A lone tryptophan, the only one in the target, lay near one end of a largely helical site on an HNH endonuclease from Burkholderiaceae. The binder was an antibody Fv, with its heavy chain (HC) and light chain (LC) each numbered sequentially. All structures and changes in binding described here came from computation, not experiment.

Target sequence: MHETPNPLHARIARQIAEREAALSPLRACALATESTSARSRILLTVALLDQELAGWKIVAARIEQAAMLEPRTHRAIRMPVLR

Starting design: VH: QVQLVQSGSELKKPGASVRISCKASGYTSTRIHMNWVRQAPGQGLEWMGWINVQFGTPTYAQAFTGRFVFSLDTSVNTAYLQINSLEAGDTAVYYCARGYRKSGGKLDYWGQGTLVTVSS VL: QSALTQPPSASGSPGQSVTISCTGTSSDIGGLDLVSWYQQHPGSAPKLIIYEVSKRPSGVPDRFSGSKSGNTASLTVSGLQAEDEADYYCSSMDYSTGGVFGGGTKLTVL

Backbone model:
Amino acid sequence: MHETPNPLHARIARQIAEREAALSPLRACALATESTSARSRILLTVALLDQELAGWKIVAARIEQAAMLEPRTHRAIRMPVLR
Amino acid sequence: QVQLVQSGSELKKPGASVRISCKASGYTSTRIHMNWVRQAPGQGLEWMGWINVQFGTPTYAQAFTGRFVFSLDTSVNTAYLQINSLEAGDTAVYYCARGYRKSGGKLDYWGQGTLVTVSS
Amino acid sequence: QSALTQPPSASGSPGQSVTISCTGTSSDIGGLDLVSWYQQHPGSAPKLIIYEVSKRPSGVPDRFSGSKSGNTASLTVSGLQAEDEADYYCSSMDYSTGGVFGGGTKLTVL
Repeated sequence: MHETPNPLHARIARQIAEREAALSPLRACALATESTSARSRILLTVALLDQELAGWKIVAARIEQAAMLEPRTHRAIRMPVLR
Repeated sequence: QVQLVQSGSELKKPGASVRISCKASGYTSTRIHMNWVRQAPGQGLEWMGWINVQFGTPTYAQAFTGRFVFSLDTSVNTAYLQINSLEAGDTAVYYCARGYRKSGGKLDYWGQGTLVTVSS
Repeated sequence: QSALTQPPSASGSPGQSVTISCTGTSSDIGGLDLVSWYQQHPGSAPKLIIYEVSKRPSGVPDRFSGSKSGNTASLTVSGLQAEDEADYYCSSMDYSTGGVFGGGTKLTVL
């Protein structure tokens, strides 16, 4: 009854989800922070997470594209193509 | 120490392409951006953009979102700037400069610069 | 994206102090502590001398100092020496768009 997720896809999804979950609270914290020094440090962390998130989304898209290019047949088994 | 060594000067005709290399040595990290900076003769510094070394993703300043291409070959710790469809106005010294992604864009190591001359 | 404004030139005599200004907006210099300063001698690559408004990298003499007030950052060079004659550039970061340089200031030691 369990579908076993592709371990690579699961790792990528976790990287994306962790960063998405962290960004909203950090942006709110930056908006509430009056010290320009403290705000700068928070916004640098936000910028880092934004860049990593964009990078992991590109990795995810490349894996999706590779899966779409694998050949299939009418009579062959419909198989998950990414491992 | 960290060193950035760029490829030698280039003399090109309009319409050609050029590729400048920037090889990093010493203590290297994937937590950096490799930045590209242009300086036309007698002019100031112009930030062109960066490439994220971890993911190979470029970010271009608005003026450089066309004929300019940043890339990496991480197997040899080298960043590249390719300029396509060269114009006389591309004559400049091109610098690579690195900064840590959390540093807010401070550029603590610079290549020696590569002069590209475009003339007919 | 706003350019950072620097005076095109500055000068001082040996042993004196000179201050070079860099004016931006509340969205860069005013709102963030991410100003850097670079020194460039003729024929050479720029060298980082100040980052995060007032911090000096190892090896940069303490006669170079940085500060800001409102939307204006300042580089002060005290105890001027002949070797300080160079072009000076400020830069600032917007976390979403990367960096920008000021137009540069030629410092002459008289």

The starting design, which served as the first working design, could not be placed on the target with confidence.

## Trial 1: LC Y95F

LC Y95F, in CDR-L3, increased predicted affinity. Whereas the tyrosine design had no reliable placement, LC Phe95 rested against target Leu43, Leu44 and Ala47. Removing the hydroxyl probably let the ring settle on this nonpolar patch without burying a polar group. The variant became the working design.

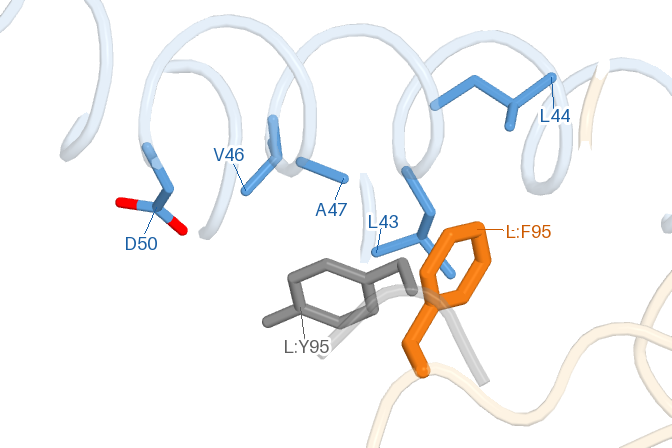
LC Y95F near target Leu43, Leu44 and Ala47, with the old side chain in gray, the new one in orange and target residues in blue. Only one of the repeated predictions is pictured each time, with dashes for its possible hydrogen bonds; some don't hold up in repeat predictions, and the text doesn't count them.

## Trial 2: LC G31I

With LC G31I, in CDR-L1, predicted binding was far weaker. The backbone of LC Gly31 had hydrogen-bonded to target Arg39, but the variant's binding mode was uncertain. A branched side chain may have crowded the loop or prevented a conformation open to glycine. Glycine was retained.

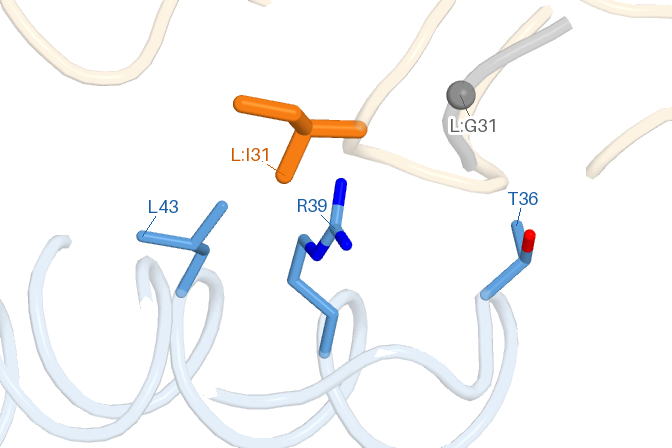
LC G31I beside target Thr36, Arg39 and Leu43.

## Trial 3: LC F95S

The LC F95S variant ranked worse. Phenylalanine had covered target Leu43, Leu44 and Ala47, and with serine no dependable pose remained. Taken with the original tyrosine, this suggested that the patch favored a large side chain with no polar group. LC Phe95 stayed.

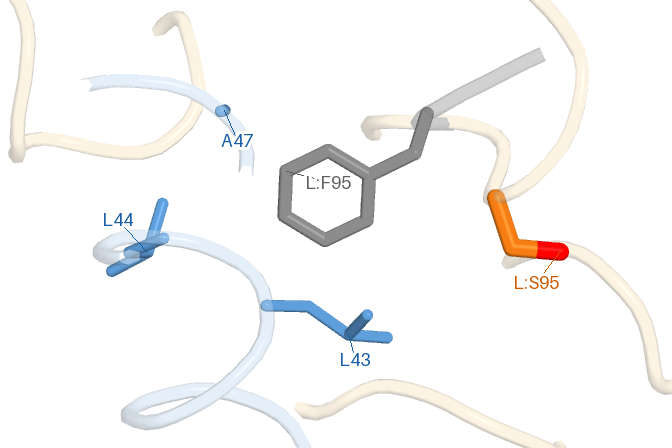
LC F95S with target Leu43, Leu44 and Ala47.

## Trial 4: HC R101K

HC R101K, in CDR-H3, left predicted affinity essentially unchanged. Arginine had lain against target Leu48 and formed a salt bridge with target Glu52, while lysine kept only the Leu48 contact. The salt bridge therefore seemed to add little. The mutation was not adopted.

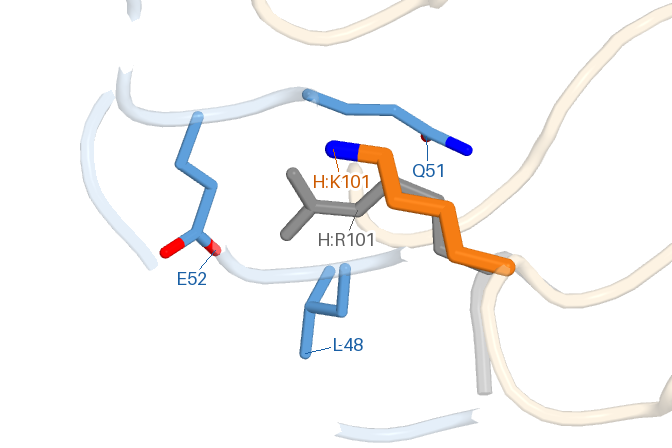
HC R101K near target Leu48, Gln51 and Glu52.

## Trial 5: HC G104T and LC L34Y

Together, HC G104T (CDR-H3) and LC L34Y (CDR-L1) were expected to reduce affinity. HC Gly104 had grazed target Leu44, and LC Leu34 had nestled against target Ser40 and Leu44. The variant could not be positioned reliably. Added bulk near Leu44 was a plausible cause, though neither mutation was tested alone. Both were discarded.

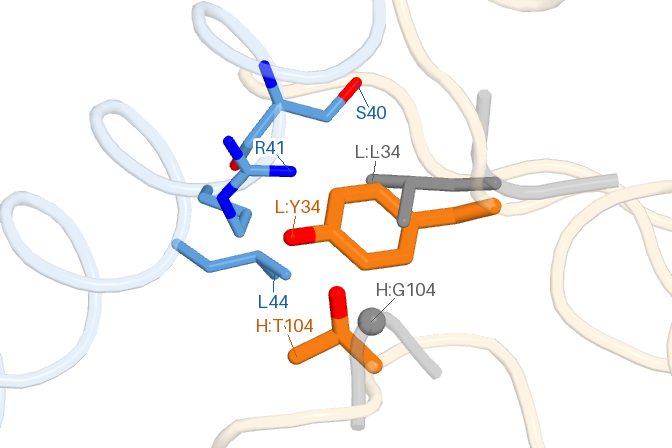
LC L34Y and HC G104T near target Ser40, Arg41 and Leu44, with the variant laid onto the earlier design's pose.

## Trial 6: LC D33E

Predicted affinity decreased with LC D33E, in CDR-L1. LC Asp33 had fitted against target Thr36 and Ser37, hydrogen-bonding to Thr36 and the Ser37 backbone, while its own backbone bonded to target Ser40. Glutamate left the pose in doubt. It preserved the charge, so its extra length probably spoiled the geometry. Aspartate was kept.

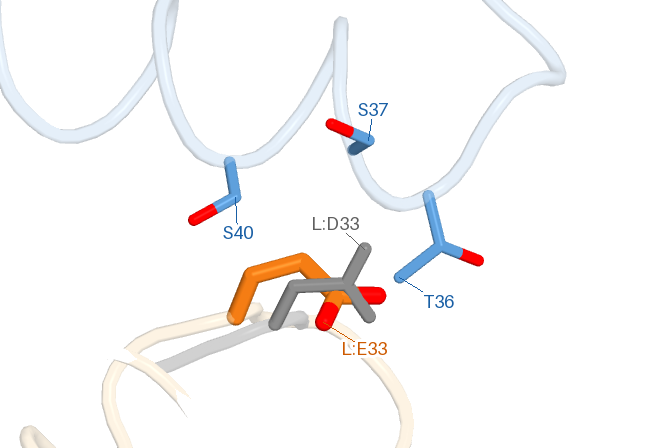
LC D33E with target Thr36, Ser37 and Ser40.

## Trial 7: LC D33N

The LC D33N variant was predicted to bind far worse, and no convincing arrangement replaced the bonds to target Thr36, Ser37 and Ser40. Asparagine matches aspartate in size but is neutral and trades an acceptor oxygen for a donor group. Alongside the glutamate result, this implied a need for both the carboxylate and its short reach. The working design stood.

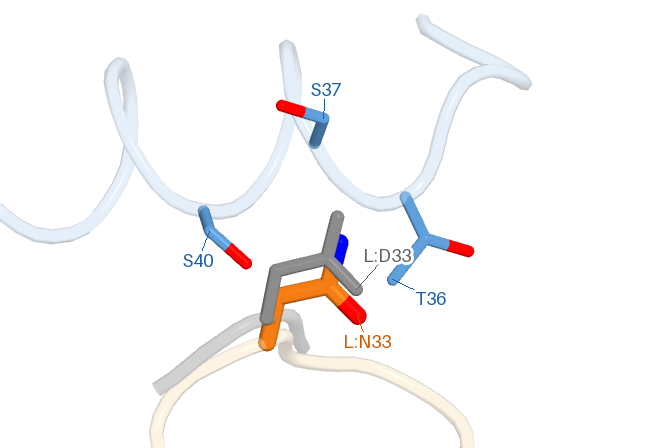
LC D33N with target Thr36, Ser37 and Ser40.

## Trial 8: HC T57M and LC D33T

Combining HC T57M (CDR-H2) with LC D33T made predicted binding far weaker. HC Thr57 had only brushed target Ile58, whereas LC Asp33 had held the polar end of the site. The variant had no trustworthy pose. Losing the carboxylate could account for this, but the methionine's effect was not separable. Neither was kept.

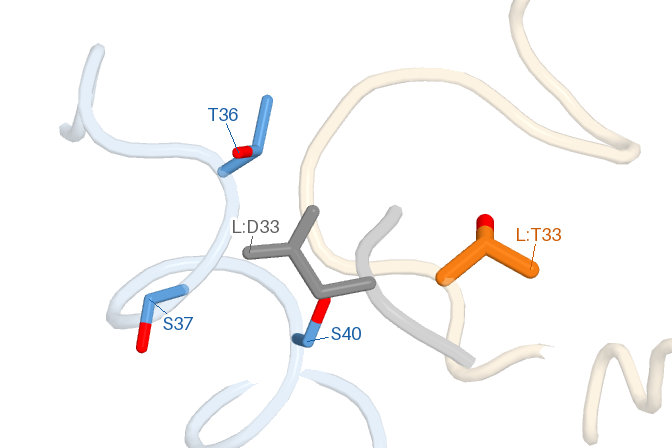
LC D33T beside target Thr36, Ser37 and Ser40, with the variant superposed on the earlier design's pose.

## Trial 9: HC Q54L and LC D33H

HC Q54L (CDR-H2) paired with LC D33H ranked far worse. HC Gln54 had made only glancing contact with target Glu52, Pro80, Val81 and Leu82. As with the other replacements of LC Asp33, the binder's placement became uncertain, so little could be learned about the leucine itself. Both mutations were dropped.

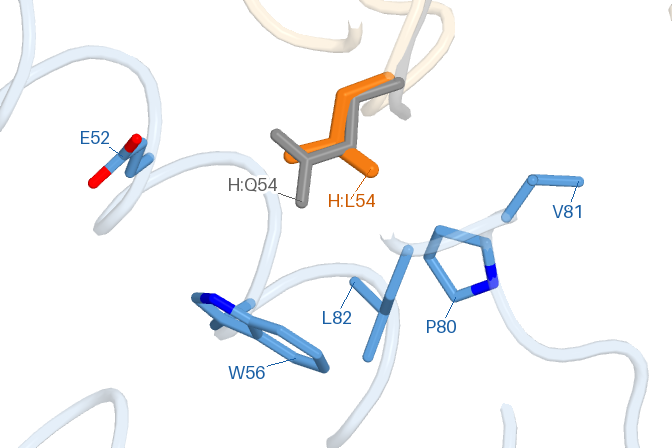
HC Q54L near target Glu52, Trp56, Pro80, Val81 and Leu82, with the variant overlaid on the earlier design's pose.

## Trial 10: HC R101L

HC R101L was expected to enhance affinity. Leucine gave up arginine's salt bridge to target Glu52, kept the contact with target Leu48 and added one with target Ala47. Since lysine had also lost the bridge without penalty, nonpolar coverage appeared to matter more here than charge. This variant became the working design.

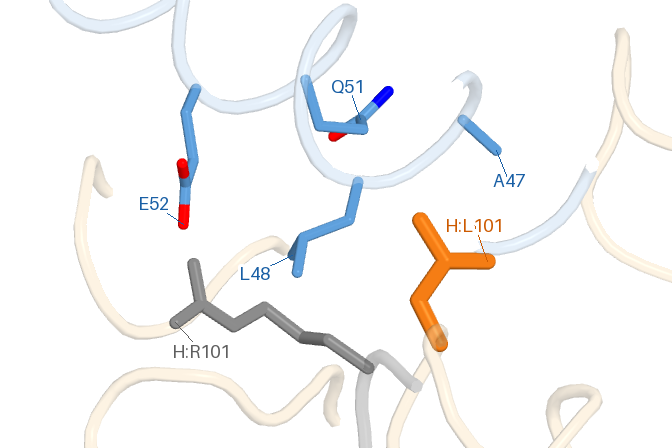
HC R101L with target Ala47, Leu48, Gln51 and Glu52.

## Trial 11: HC F55Y and HC K102Q

The variant carrying HC F55Y (CDR-H2) and HC K102Q (CDR-H3) was predicted to bind worse. HC Phe55 had lain across target Glu52, Gly55, Trp56 and Val59, but tyrosine met only Gly55 and Pro80. HC Gln102 touched target Leu48, as lysine had. Elsewhere, HC Leu101 lost its packing against target Leu48, as did LC Asp33 against target Ser37. The hydroxyl may have displaced the ring, although the two mutations' effects were unresolved. Neither was carried forward.

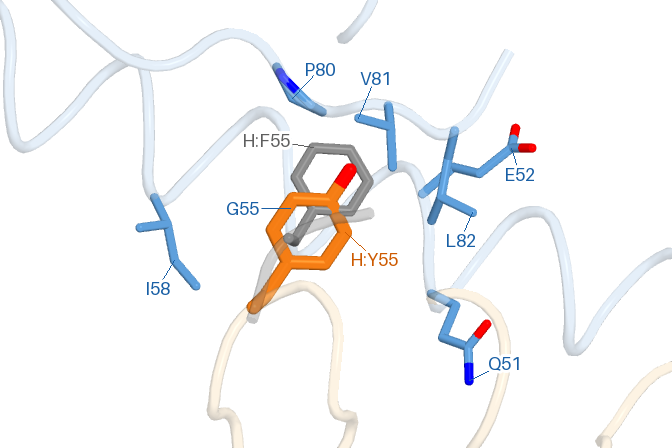
HC F55Y near target Glu52, Gly55 and Pro80.

## Trial 12: HC I32T and HC N52F

With HC I32T (CDR-H1) and HC N52F (CDR-H2), predicted binding was stronger. Neither residue at HC position 32 touched the target consistently. HC Asn52 had hydrogen-bonded to target Gln51, whereas phenylalanine spread over target Leu48, Gln51 and Glu52. This broader packing was a plausible explanation, but an indirect effect of the threonine could not be excluded. Both mutations entered the working design.

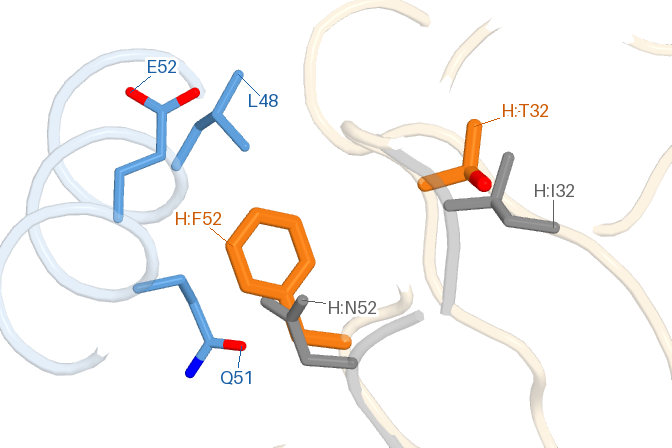
HC N52F and HC I32T, shown with target Leu48, Gln51 and Glu52.

## Trial 13: HC H33N

The HC H33N variant, altered in CDR-H1, ranked about the same. Histidine had both hydrogen-bonded to and leaned on target Gln51, and asparagine preserved just the bond. LC Asp33 also regained its hydrogen bond to target Thr36, which had lapsed in the working design. Either polar side chain seemed adequate for Gln51, and histidine was retained.

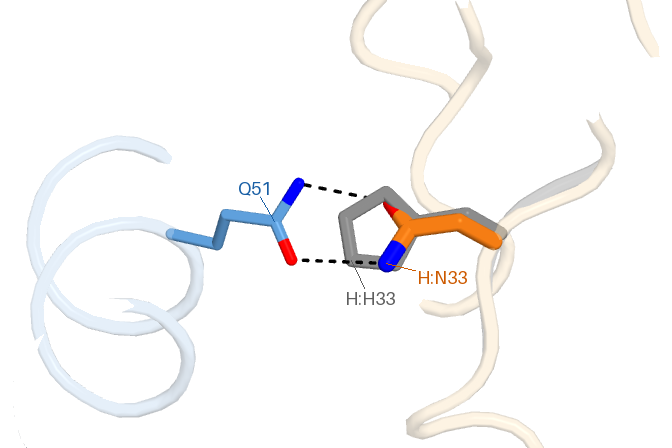
HC H33N beside target Gln51.

## Trial 14: HC R31I and HC F55V

Predicted affinity decreased sharply with HC R31I (CDR-H1) and HC F55V. HC Arg31 had contacted target Leu48 and formed a salt bridge with target Glu52, while HC Phe55 had covered the surface around target Gly55 and Trp56. No credible pose emerged for the variant. Isoleucine cannot pair with a charge and valine lacks the ring's reach, so either loss could have been responsible. Both were set aside.

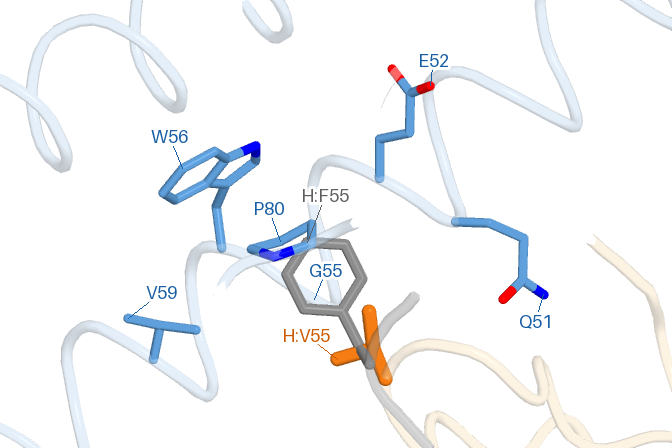
HC F55V near target Glu52, Gly55, Trp56 and Val59.

## Trial 15: LC L32E

LC L32E, in CDR-L1, was expected to reduce affinity greatly. Leucine had lightly touched target Thr36, Ser40 and Leu43, and glutamate skimmed only Thr36 and Ser40. The backbone hydrogen bond from LC Gly31 to target Arg39 also disappeared. Such light contacts hardly explained so large an effect, but a second charge beside LC Asp33 may have distorted the loop. Leucine was kept.

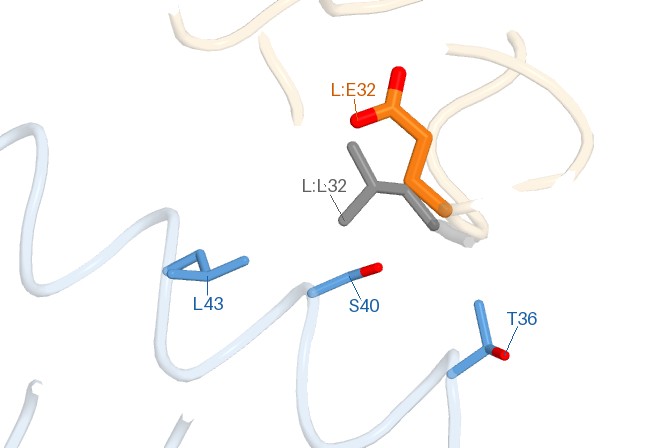
LC L32E with target Thr36, Ser40 and Leu43.

## The final design

The best design was that of trial 12, carrying LC Y95F, HC R101L, HC I32T and HC N52F. It ranked far better than the start, and its interface was predicted with confidence.

Final design: VH: QVQLVQSGSELKKPGASVRISCKASGYTSTRTHMNWVRQAPGQGLEWMGWIFVQFGTPTYAQAFTGRFVFSLDTSVNTAYLQINSLEAGDTAVYYCARGYLKSGGKLDYWGQGTLVTVSS VL: QSALTQPPSASGSPGQSVTISCTGTSSDIGGLDLVSWYQQHPGSAPKLIIYEVSKRPSGVPDRFSGSKSGNTASLTVSGLQAEDEADYYCSSMDFSTGGVFGGGTKLTVL

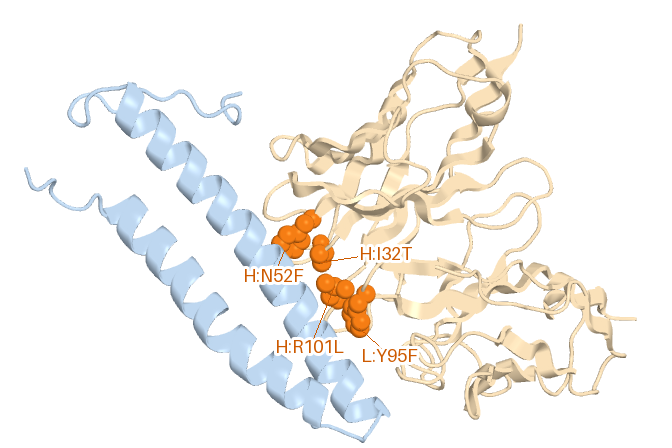
The final complex, with the target in pale blue, the binder in pale orange and side chains that differ from the start as orange spheres.

## What the predictions favored

At the nonpolar center of the site, target Leu43, Leu44, Ala47 and Leu48, the predictions favored hydrophobic side chains: phenylalanine at LC 95 and leucine at HC 101, supported by LC Leu34 and HC Lys102. Tyrosine and serine at LC 95 were disfavored, and a positive charge at HC 101 was dispensable.

At the polar end, target Thr36, Ser37, Arg39 and Ser40, they favored an intact CDR-L1, with glycine at LC 31, leucine rather than glutamate at LC 32 and specifically aspartate at LC 33. Even conservative replacements of that aspartate weakened predicted binding.

Toward target Trp56, the favored design placed phenylalanines at HC 52 and HC 55, a hydrogen-bonding residue at HC 33 for target Gln51, and arginine at HC 31 for target Glu52. Evidence for the two rings and the arginine came only from paired mutations. With the same caveat, the predictions argued against tyrosine or valine at HC 55 and against extra bulk around target Leu44.